Antibody edits at a helical site on protein phosphatase 5

The site on the protein phosphatase 5 catalytic subunit posed a mixed chemical problem: its helices exposed nonpolar side chains beside arginines and a lysine, whose charges are costly to bury without partners. All structures and changes in binding described here were computed, and none was checked by experiment.

Target sequence: AKDYENAIKFYSQAIELNPSNAIYYGNRSLAYLRTECYGYALADATRAIELDKKYIKGYYRRAASNMALGKFRAALRDYETILSGSVGQGEGPGP

Starting antibody Fv: VH: EVQLLESGGGLEQPGGSLRLSCVVSGFTFRDYTMNWVRQAPGKGLEWVAIIFTYIRKTYHADSVKGRFTISRDDSKNTLFLQMNNLRAEDTAVYYCTTETYSRSVEGMAFWGQGTLVTVSS VL: DIVMTQSPLSLPVSPGEPASISCRSTQSLLQEGDNELDWYLQKPGQSPQLLIYLASKRASGVPDRFSGSGSGTYFTLKISRVEAEDFGVYYCVQGLIAPLTFGQGTKLEIK

Here is the predicted structure of the unmutated complex.
């Protein structure tokens, strides 16, 4: 728990220095998921995808956030996007 | 041709159990998220449960949580609903149906013909 | 839970007349530019059949006399000229947040 709270602080600082890095938003989204801050996790995942439409982990983060919020159809669409190969192939779900 | 065929309905006493089945053909069953939806006689539609294909999670309506369990056997193309501790208010026609993907596929929703469950003392 | 409210609950109409059915939700159904609202028709003795998805898109095989509109919390299904096969009960359903919830139904019946 403390590791994820520290990750949130770290990636928030990284975003201040480089607000165009999709990976920072994706990593902060994961930390928000693990601390059950699902609304914040969704917002960060959405921003990551906006910055890089080919960032596979962004779609995984958004799907997980939407599942936790009960938005099942939205989550399924993101999983379908990943499985259809419309974003980079060969990448799986990250940590 | 797509077919969803429910079975296992019938008359049961309060506190009893039934197991519904839905045998599917005409599409690749393991790729579809599935629901049970019920309709009490003369009443509207009520969602009962969902089982996801990708993450294999299940969710149940509060009215049936702890009493009903949705499950699937992909090798037999079959969806199930285990119904325990039945109550009179569970009396309904039970439909199996597919979850709709609406953004990347035209809205197609497949529904079975339904199976009647009657719970009466 | 998102509550879906339909109006009217009963709609008598003669064949050839237009019909309009409304559906209101307690929360916005808008998700990334799409409204997660579907319309179904259940004819007597039959399973529900999908008419409209994402508030305004006709399902495969649905005649163009059916149209859906609306956004956010208020949605309308219109039938430009009711035909004999259109009678039955119409349901809206939200697909945004589980549990999926249906309106009470609107019975379209012959006047």
């Amino acid at each position: 728990a403390k590791d994820y709270e520290n990750a949130i602080k770290f990636y928030s600082q990284a975003i201040e220095l480089n607000p165009s890095n999709a990976i920072y938003y994706g990593n902060r989204s994961l930390a928000y998921l693990r601390t059950e801050c699902y609304g914040y996790a969704l917002a960060d995942a959405t921003r990551a995808i906006e910055l890089d439409k080919k960032y596979i982990k962004g779609y995984y983060r958004r799907a997980a956030s939407n599942m936790a919020l009960g938005k099942f159809r939205a989550a399924l669409r993101d999983y379908e996007t990943i499985l259809s190969g419309s974003v980079g192939q060969g990448e799986g779900p990250g940590p | 041709e797509v077919q969803l065929l429910e079975s296992g309905g019938g008359l049961e006493q309060p506190g009893g159990s039934l197991r519904l089945s839905c045998v599917v053909s005409g599409f690749t069953f393991r790729d579809y998220t599935m629901n049970w939806v019920r309709q009490a006689p003369g009443k509207g539609l009520e969602w009962v449960a969902i089982i996801f294909t990708y993450i294999r999670k299940t969710y149940h309506a509060d009215s049936v949580k702890g009493r009903f369990t949705i499950s699937r056997d992909d090798s037999k193309n079959t969806l199930f609903l285990q119904m325990n501790n039945l109550r009179a208010e569970d009396t309904a026609v039970y439909y199996c149906t597919t979850e709709t993907y609406s953004r990347s596929v035209e809205g197609m929703a497949f529904w079975g013909q339904g199976t009647l469950v009657t719970v009466s003392s | 839970d998102i509550v879906m409210t339909q109006s009217p609950l009963s709609l008598p109409v003669s064949p050839g007349e237009p019909a309009s059915i409304s559906c209101r939700s307690t929360q916005s159904l808008l998700q990334e530019g799409d409204n997660e609202l579907d319309w179904y028709l259940q004819k007597p003795g039959q399973s529900p059949q999908l008419l409209i998805y994402l508030a305004s898109k006709r399902a495969s095989g649905v005649p163009d006399r059916f149209s859906g509109s609306g956004s956010g919390t208020y949605f309308t299904l219109k039938i430009s000229r009711v035909e004999a096969e259109d009678f039955g009960v119409y349901y809206c359903v939200q697909g945004l947040i589980a549990p999926l919830t249906f309106g009470q139904g609107t019975k379209l019946e012959i006047k």

Antibody residues are marked HC (heavy chain) or LC (light chain), and unmarked residues belong to the target. Numbering is sequential along each chain. The starting antibody was the first baseline.

(1) HC Y101H, in CDR-H3, replaced a tyrosine lying against Leu76 and Glu80, and LC E32Q, in CDR-L1, neutralized a glutamate paired with Arg62. The predicted consequence for complex formation was a gain, and this design became the baseline. The histidine retained only Leu76, the glutamine grazed Arg62, and HC Glu99 and LC Leu100 met Phe72 as HC Tyr59 left it. Repacking around Phe72 may have outweighed the lost salt bridge.

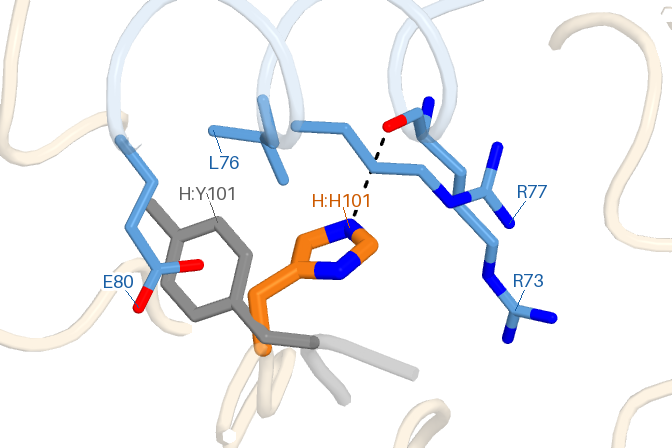
HC Y101H is shown near Leu76 and Glu80, with the old side chain gray, the new one orange and target residues blue. Only one of the repeated predictions is pictured each time, with dashes for its possible hydrogen bonds; the text goes by what most predictions agree on, which may be fewer bonds.

(2) HC T33S shortened a residue touching Leu76, HC F52L removed a CDR-H2 ring contacting Met67, Phe72 and Leu76, and LC G95A added a methyl near Arg73. Predicted binding strength grew, and all three edits entered the baseline. HC Leu52 kept Met67 and Phe72, while HC Tyr59 reached Gly70 and Phe72 and hydrogen-bonded to the Met67 backbone. Smaller HC side chains may have let CDR-H2 settle closer, although no edit was tested alone.

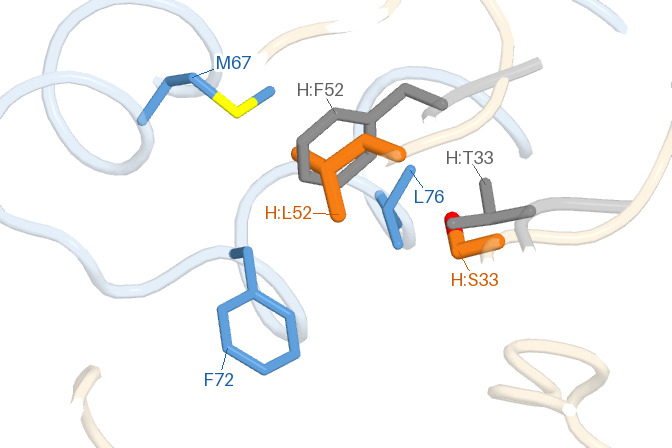
HC F52L and HC T33S are shown with Met67, Phe72 and Leu76.

(3) In CDR-L1, LC Q31H replaced a glutamine that hydrogen-bonded to Lys71 and touched Ala74, and LC D34L replaced an aspartate that scarcely reached Arg77. Our model estimated that the pair boosted binding, and both joined the baseline. LC His31 rested on Lys71 and, like LC Gln32, hydrogen-bonded to Asn66, while LC Leu34 lay against Arg77. An arginine offers a hydrocarbon stem as well as a charge, and the added packing and hydrogen bonds plausibly offset a lost salt bridge between HC Glu106 and Arg73.

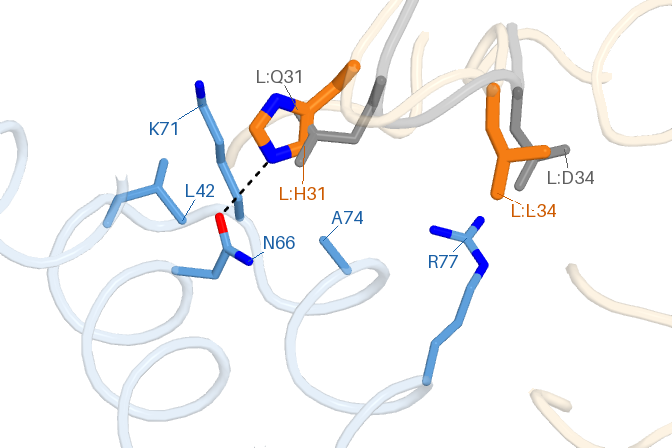
LC Q31H and LC D34L are shown with Asn66, Lys71, Ala74 and Arg77.

(4) HC T100N altered a residue without steady target contact, and LC A98V enlarged a CDR-L3 alanine that touched Phe72 and shared a backbone hydrogen bond with Gly70. Computed affinity was essentially unchanged, and the baseline stood. The valine kept both interactions and added packing against Gly70, while HC Tyr59 lost Phe72. A backbone bond needs no particular side chain, which may explain the tolerance.

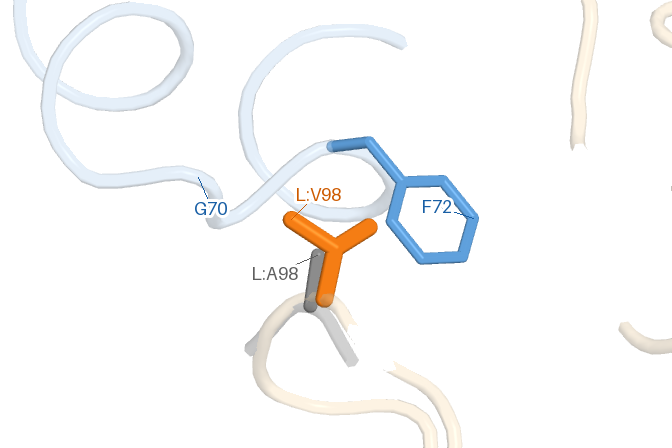
LC A98V is shown with Gly70 and Phe72.

(5) HC E106F removed a CDR-H3 glutamate paired with Arg77, and LC Q32R replaced the glutamine contacting Arg62 and Asn66. The edits produced weaker modelled binding and were dropped. The phenylalanine leaned on Arg77, and the new arginine paired with Asp78 and Glu91 but sat close to Arg62. Repulsion there, the missing HC acid and the withdrawal of LC His31 from Asn66 and Lys71 could each have outweighed the new salt bridges.

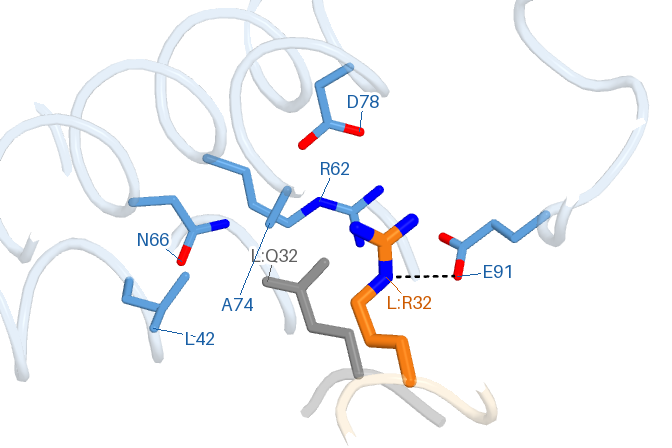
LC Q32R is shown with Arg62, Asn66, Asp78 and Glu91.

(6) HC E106V and LC D38Q removed acids paired with Arg77 and Arg73, respectively, and LC H31Q reverted the histidine contacting Asn66 and Lys71. According to the prediction, this design bound far worse than the baseline, which was retained. LC Gln31 hydrogen-bonded to both of the histidine's partners, but the valine made no steady contact and LC Gln38 only brushed Arg73. Losing two salt bridges together was the likeliest cause.

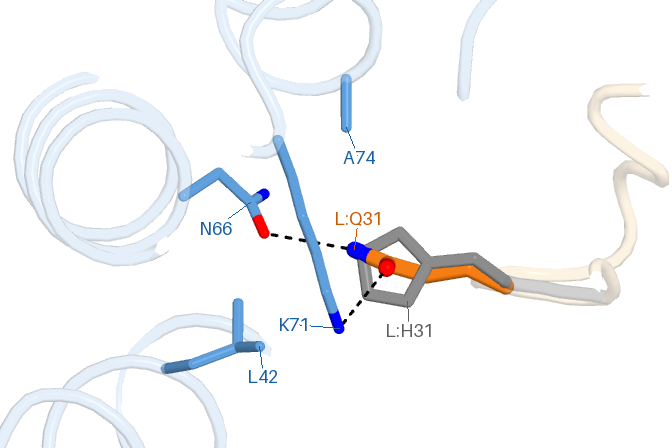
LC H31Q is shown with Asn66 and Lys71.

(7) HC I50L altered a contact with Phe72, LC A95V enlarged a residue against Arg73, and LC I97Y replaced an isoleucine spanning Leu69, Gly70 and Lys71. The computed result was a loss in binding, so none was kept. The new residues preserved those contacts except Leu69, but HC Tyr59 lost Gly70, Phe72 and its bond to Met67. Altered shape and added bulk may have disturbed the fit around the target's loop.

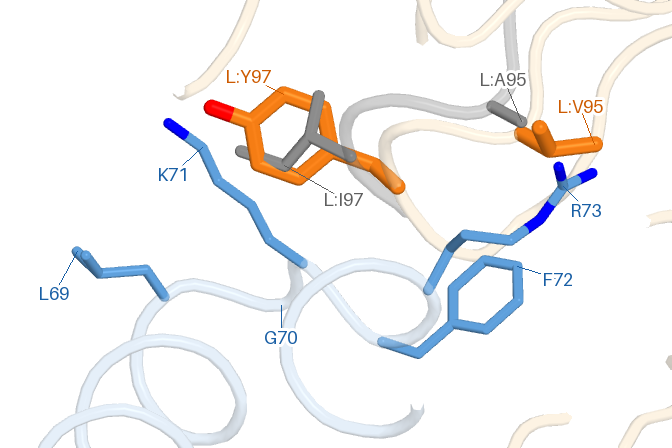
LC I97Y and LC A95V are shown with Leu69, Gly70, Lys71 and Arg73.

(8) HC Y54S removed a ring that covered Leu76, Tyr79 and Leu83 and hydrogen-bonded to Glu80. LC I97A trimmed the residue spanning Leu69 to Lys71, and LC A98R replaced the alanine beside Gly70 and Phe72. Predicted binding strength shrank sharply, and the design was discarded. The serine touched only Tyr79, LC Ala97 barely reached the loop, and the arginine kept its predecessor's contacts. Reduced packing, including that of HC Tyr59 on Gly70, probably contributed, as might a positive charge added near a basic surface.

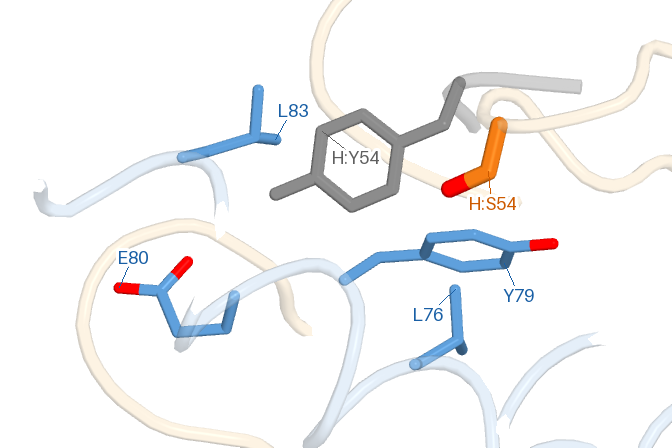
HC Y54S is shown with Leu76, Tyr79, Glu80 and Leu83.

(9) HC Y54L replaced the same tyrosine, and HC R103A removed an arginine that grazed Glu80. Our model estimated that binding did not appreciably change, and the baseline remained. The leucine only skimmed Tyr79 and Leu83, and the alanine made no steady contact. Either the tyrosine's contacts mattered less than design 8 suggested, or removing a positive charge compensated.

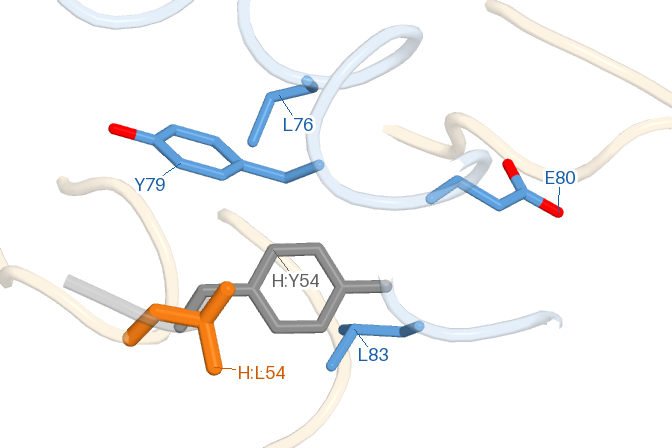
HC Y54L is shown with Leu76, Tyr79, Glu80 and Leu83.

(10) LC E36N neutralized a CDR-L1 partner of Arg77, and LC L96F enlarged a leucine against Lys71. Expected affinity was reduced, and neither edit was adopted. The salt bridge became a hydrogen bond, the phenylalanine stayed on Lys71, and LC His31 and LC Gln32 both released Asn66. These polar losses apparently exceeded the benefit of HC Glu106 pairing again with Arg73.

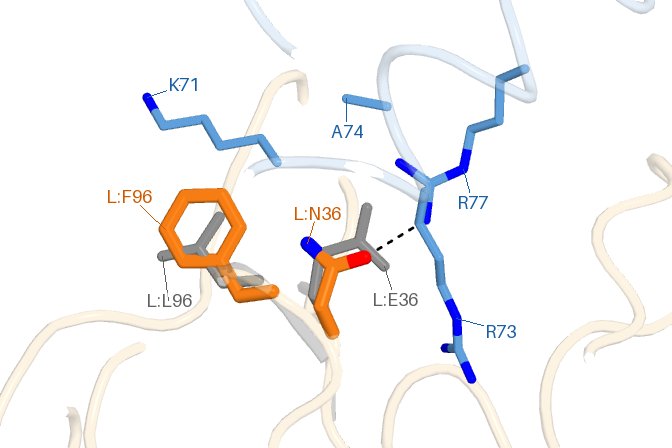
LC E36N and LC L96F are shown with Lys71, Arg73 and Arg77.

(11) HC S102T and LC L54S changed residues in marginal contact with Glu80 and Arg77, respectively. They produced practically unaltered binding in the model and were not carried forward. The threonine had no steady partner, and the serine, in CDR-L2, only brushed Arg73 and Arg77. Both positions seemed peripheral.

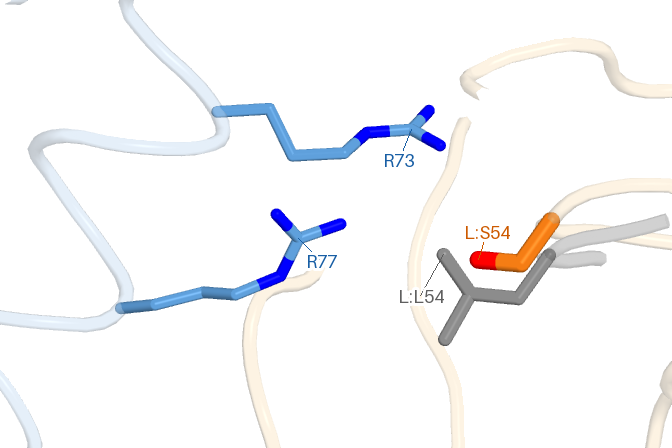
LC L54S is shown with Arg73 and Arg77.

(12) HC I55R replaced an isoleucine against Met67 and Tyr79, and LC E36L replaced the glutamate paired with Arg77. The design was predicted to bind much worse than the baseline and was set aside. The arginine merely grazed Pro93, the leucine had no steady contact, and HC Tyr54 lost Leu76, Glu80 and Leu83. Each edit probably mismatched its surroundings, one bringing charge to a nonpolar patch and the other removing a counter-charge.

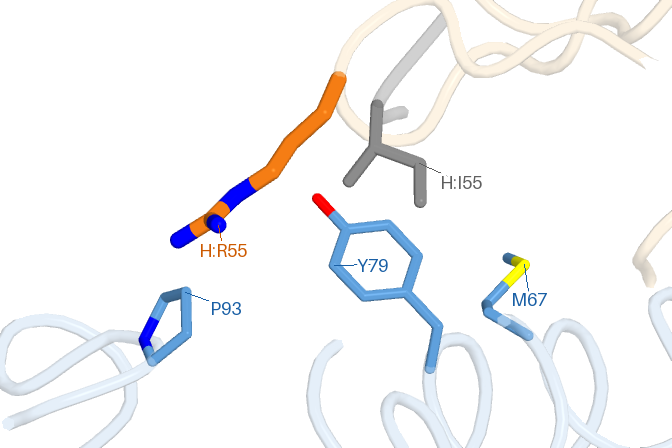
HC I55R is shown with Met67, Tyr79 and Pro93.

(13) HC L52D put an acid in place of the leucine on Met67 and Phe72, and LC L96S shortened the leucine on Lys71. The predicted consequence was a large loss of binding, leaving the baseline in place. The aspartate kept only Met67, and the serine hardly reached Gly70 and Lys71. The cost of desolvating a carboxylate and of lost packing likely exceeded the value of new hydrogen bonds from HC Tyr59 to the target backbone.

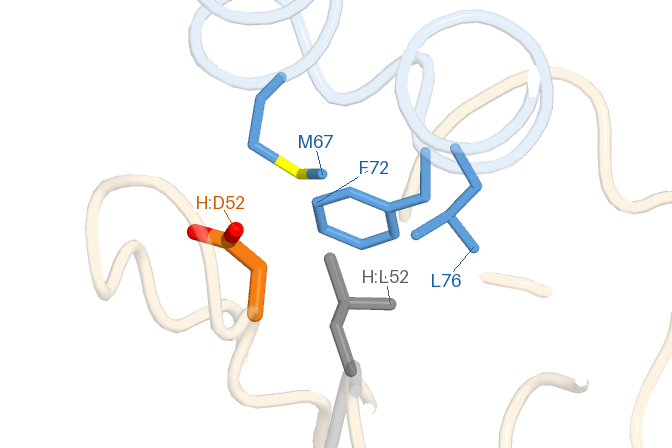
HC L52D is shown with Met67, Phe72 and Leu76.

(14) HC Y59N removed the ring contacting Met67, Gly70 and Phe72, LC E36K reversed a charge paired with Arg77, and LC L100F enlarged a residue on Phe72. Computed binding strength fell steeply, and the edits were rejected. The antibody shifted on the target, the asparagine and phenylalanine touched only Phe72, and the lysine made glancing contacts with Arg73, Ala74 and Arg77. Charge reversal and loss of the tyrosine were both plausible causes.

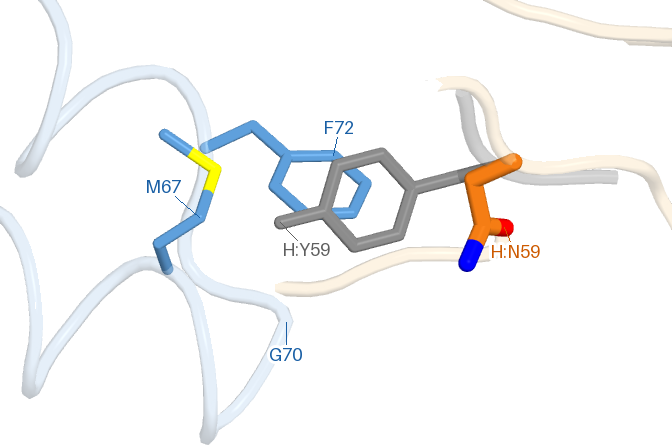
HC Y59N is shown with Met67, Gly70 and Phe72.

(15) HC E99W replaced a glutamate that touched Phe72 and paired with Arg73, and LC D38E lengthened that arginine's other acidic partner. Our model estimated that the pair diminished binding, and the baseline was kept. The tryptophan contacted Phe72, Arg73 and Leu76, and LC Glu38 preserved its salt bridge, but CDR-H2 lost contacts with Met67 and Phe72. The large ring may have crowded its neighbours while leaving Arg73 short of a counter-charge.

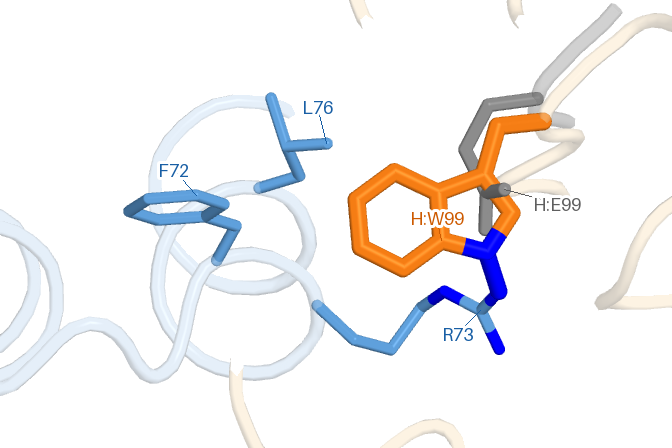
HC E99W is shown with Phe72, Arg73 and Leu76.

Design 3 was the best overall, carrying HC T33S, F52L and Y101H with LC Q31H, E32Q, D34L and G95A. It was predicted to bind far better than the starting antibody, with moderate confidence in the modelled interface.

Final sequence: VH: EVQLLESGGGLEQPGGSLRLSCVVSGFTFRDYSMNWVRQAPGKGLEWVAIILTYIRKTYHADSVKGRFTISRDDSKNTLFLQMNNLRAEDTAVYYCTTETHSRSVEGMAFWGQGTLVTVSS VL: DIVMTQSPLSLPVSPGEPASISCRSTQSLLHQGLNELDWYLQKPGQSPQLLIYLASKRASGVPDRFSGSGSGTYFTLKISRVEAEDFGVYYCVQALIAPLTFGQGTKLEIK

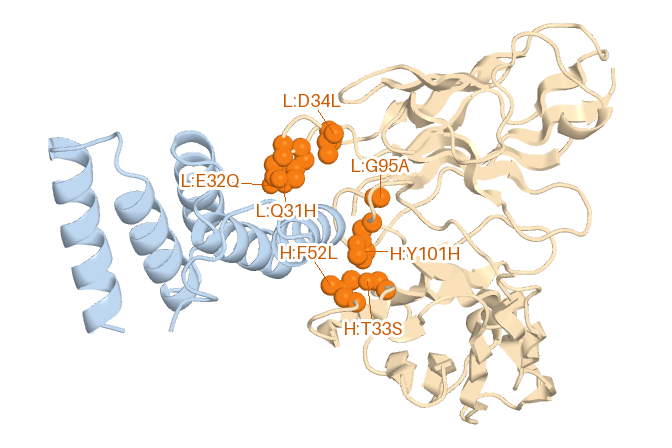
The final complex is shown with the target pale blue, the antibody pale orange and side chains that differ from the start as orange spheres.

The predictions favored a binder matched to each part of the site, although grouped edits left individual contributions inferred. Arg73 was best met by the acids HC Glu99 and LC Asp38, and Arg77 by HC Glu106 and LC Glu36, with LC Leu34 alongside. The surface formed by Met67, Phe72 and Tyr79 suited nonpolar residues at HC 50, 52 and 55 and a tyrosine at HC 59, while HC 54 appeared to accept tyrosine or leucine. Around Gly70 and Lys71, the favored arrangement had medium aliphatic side chains at LC 96 and 97, a backbone hydrogen bond from LC 98, and polar residues at LC 31 and 32 bonding to Asn66. The predictions disfavored designs that removed or reversed the acids paired with Arg73 and Arg77, placed charge on the nonpolar patch or an arginine beside Arg62, or markedly changed side-chain size at LC 96 and 97.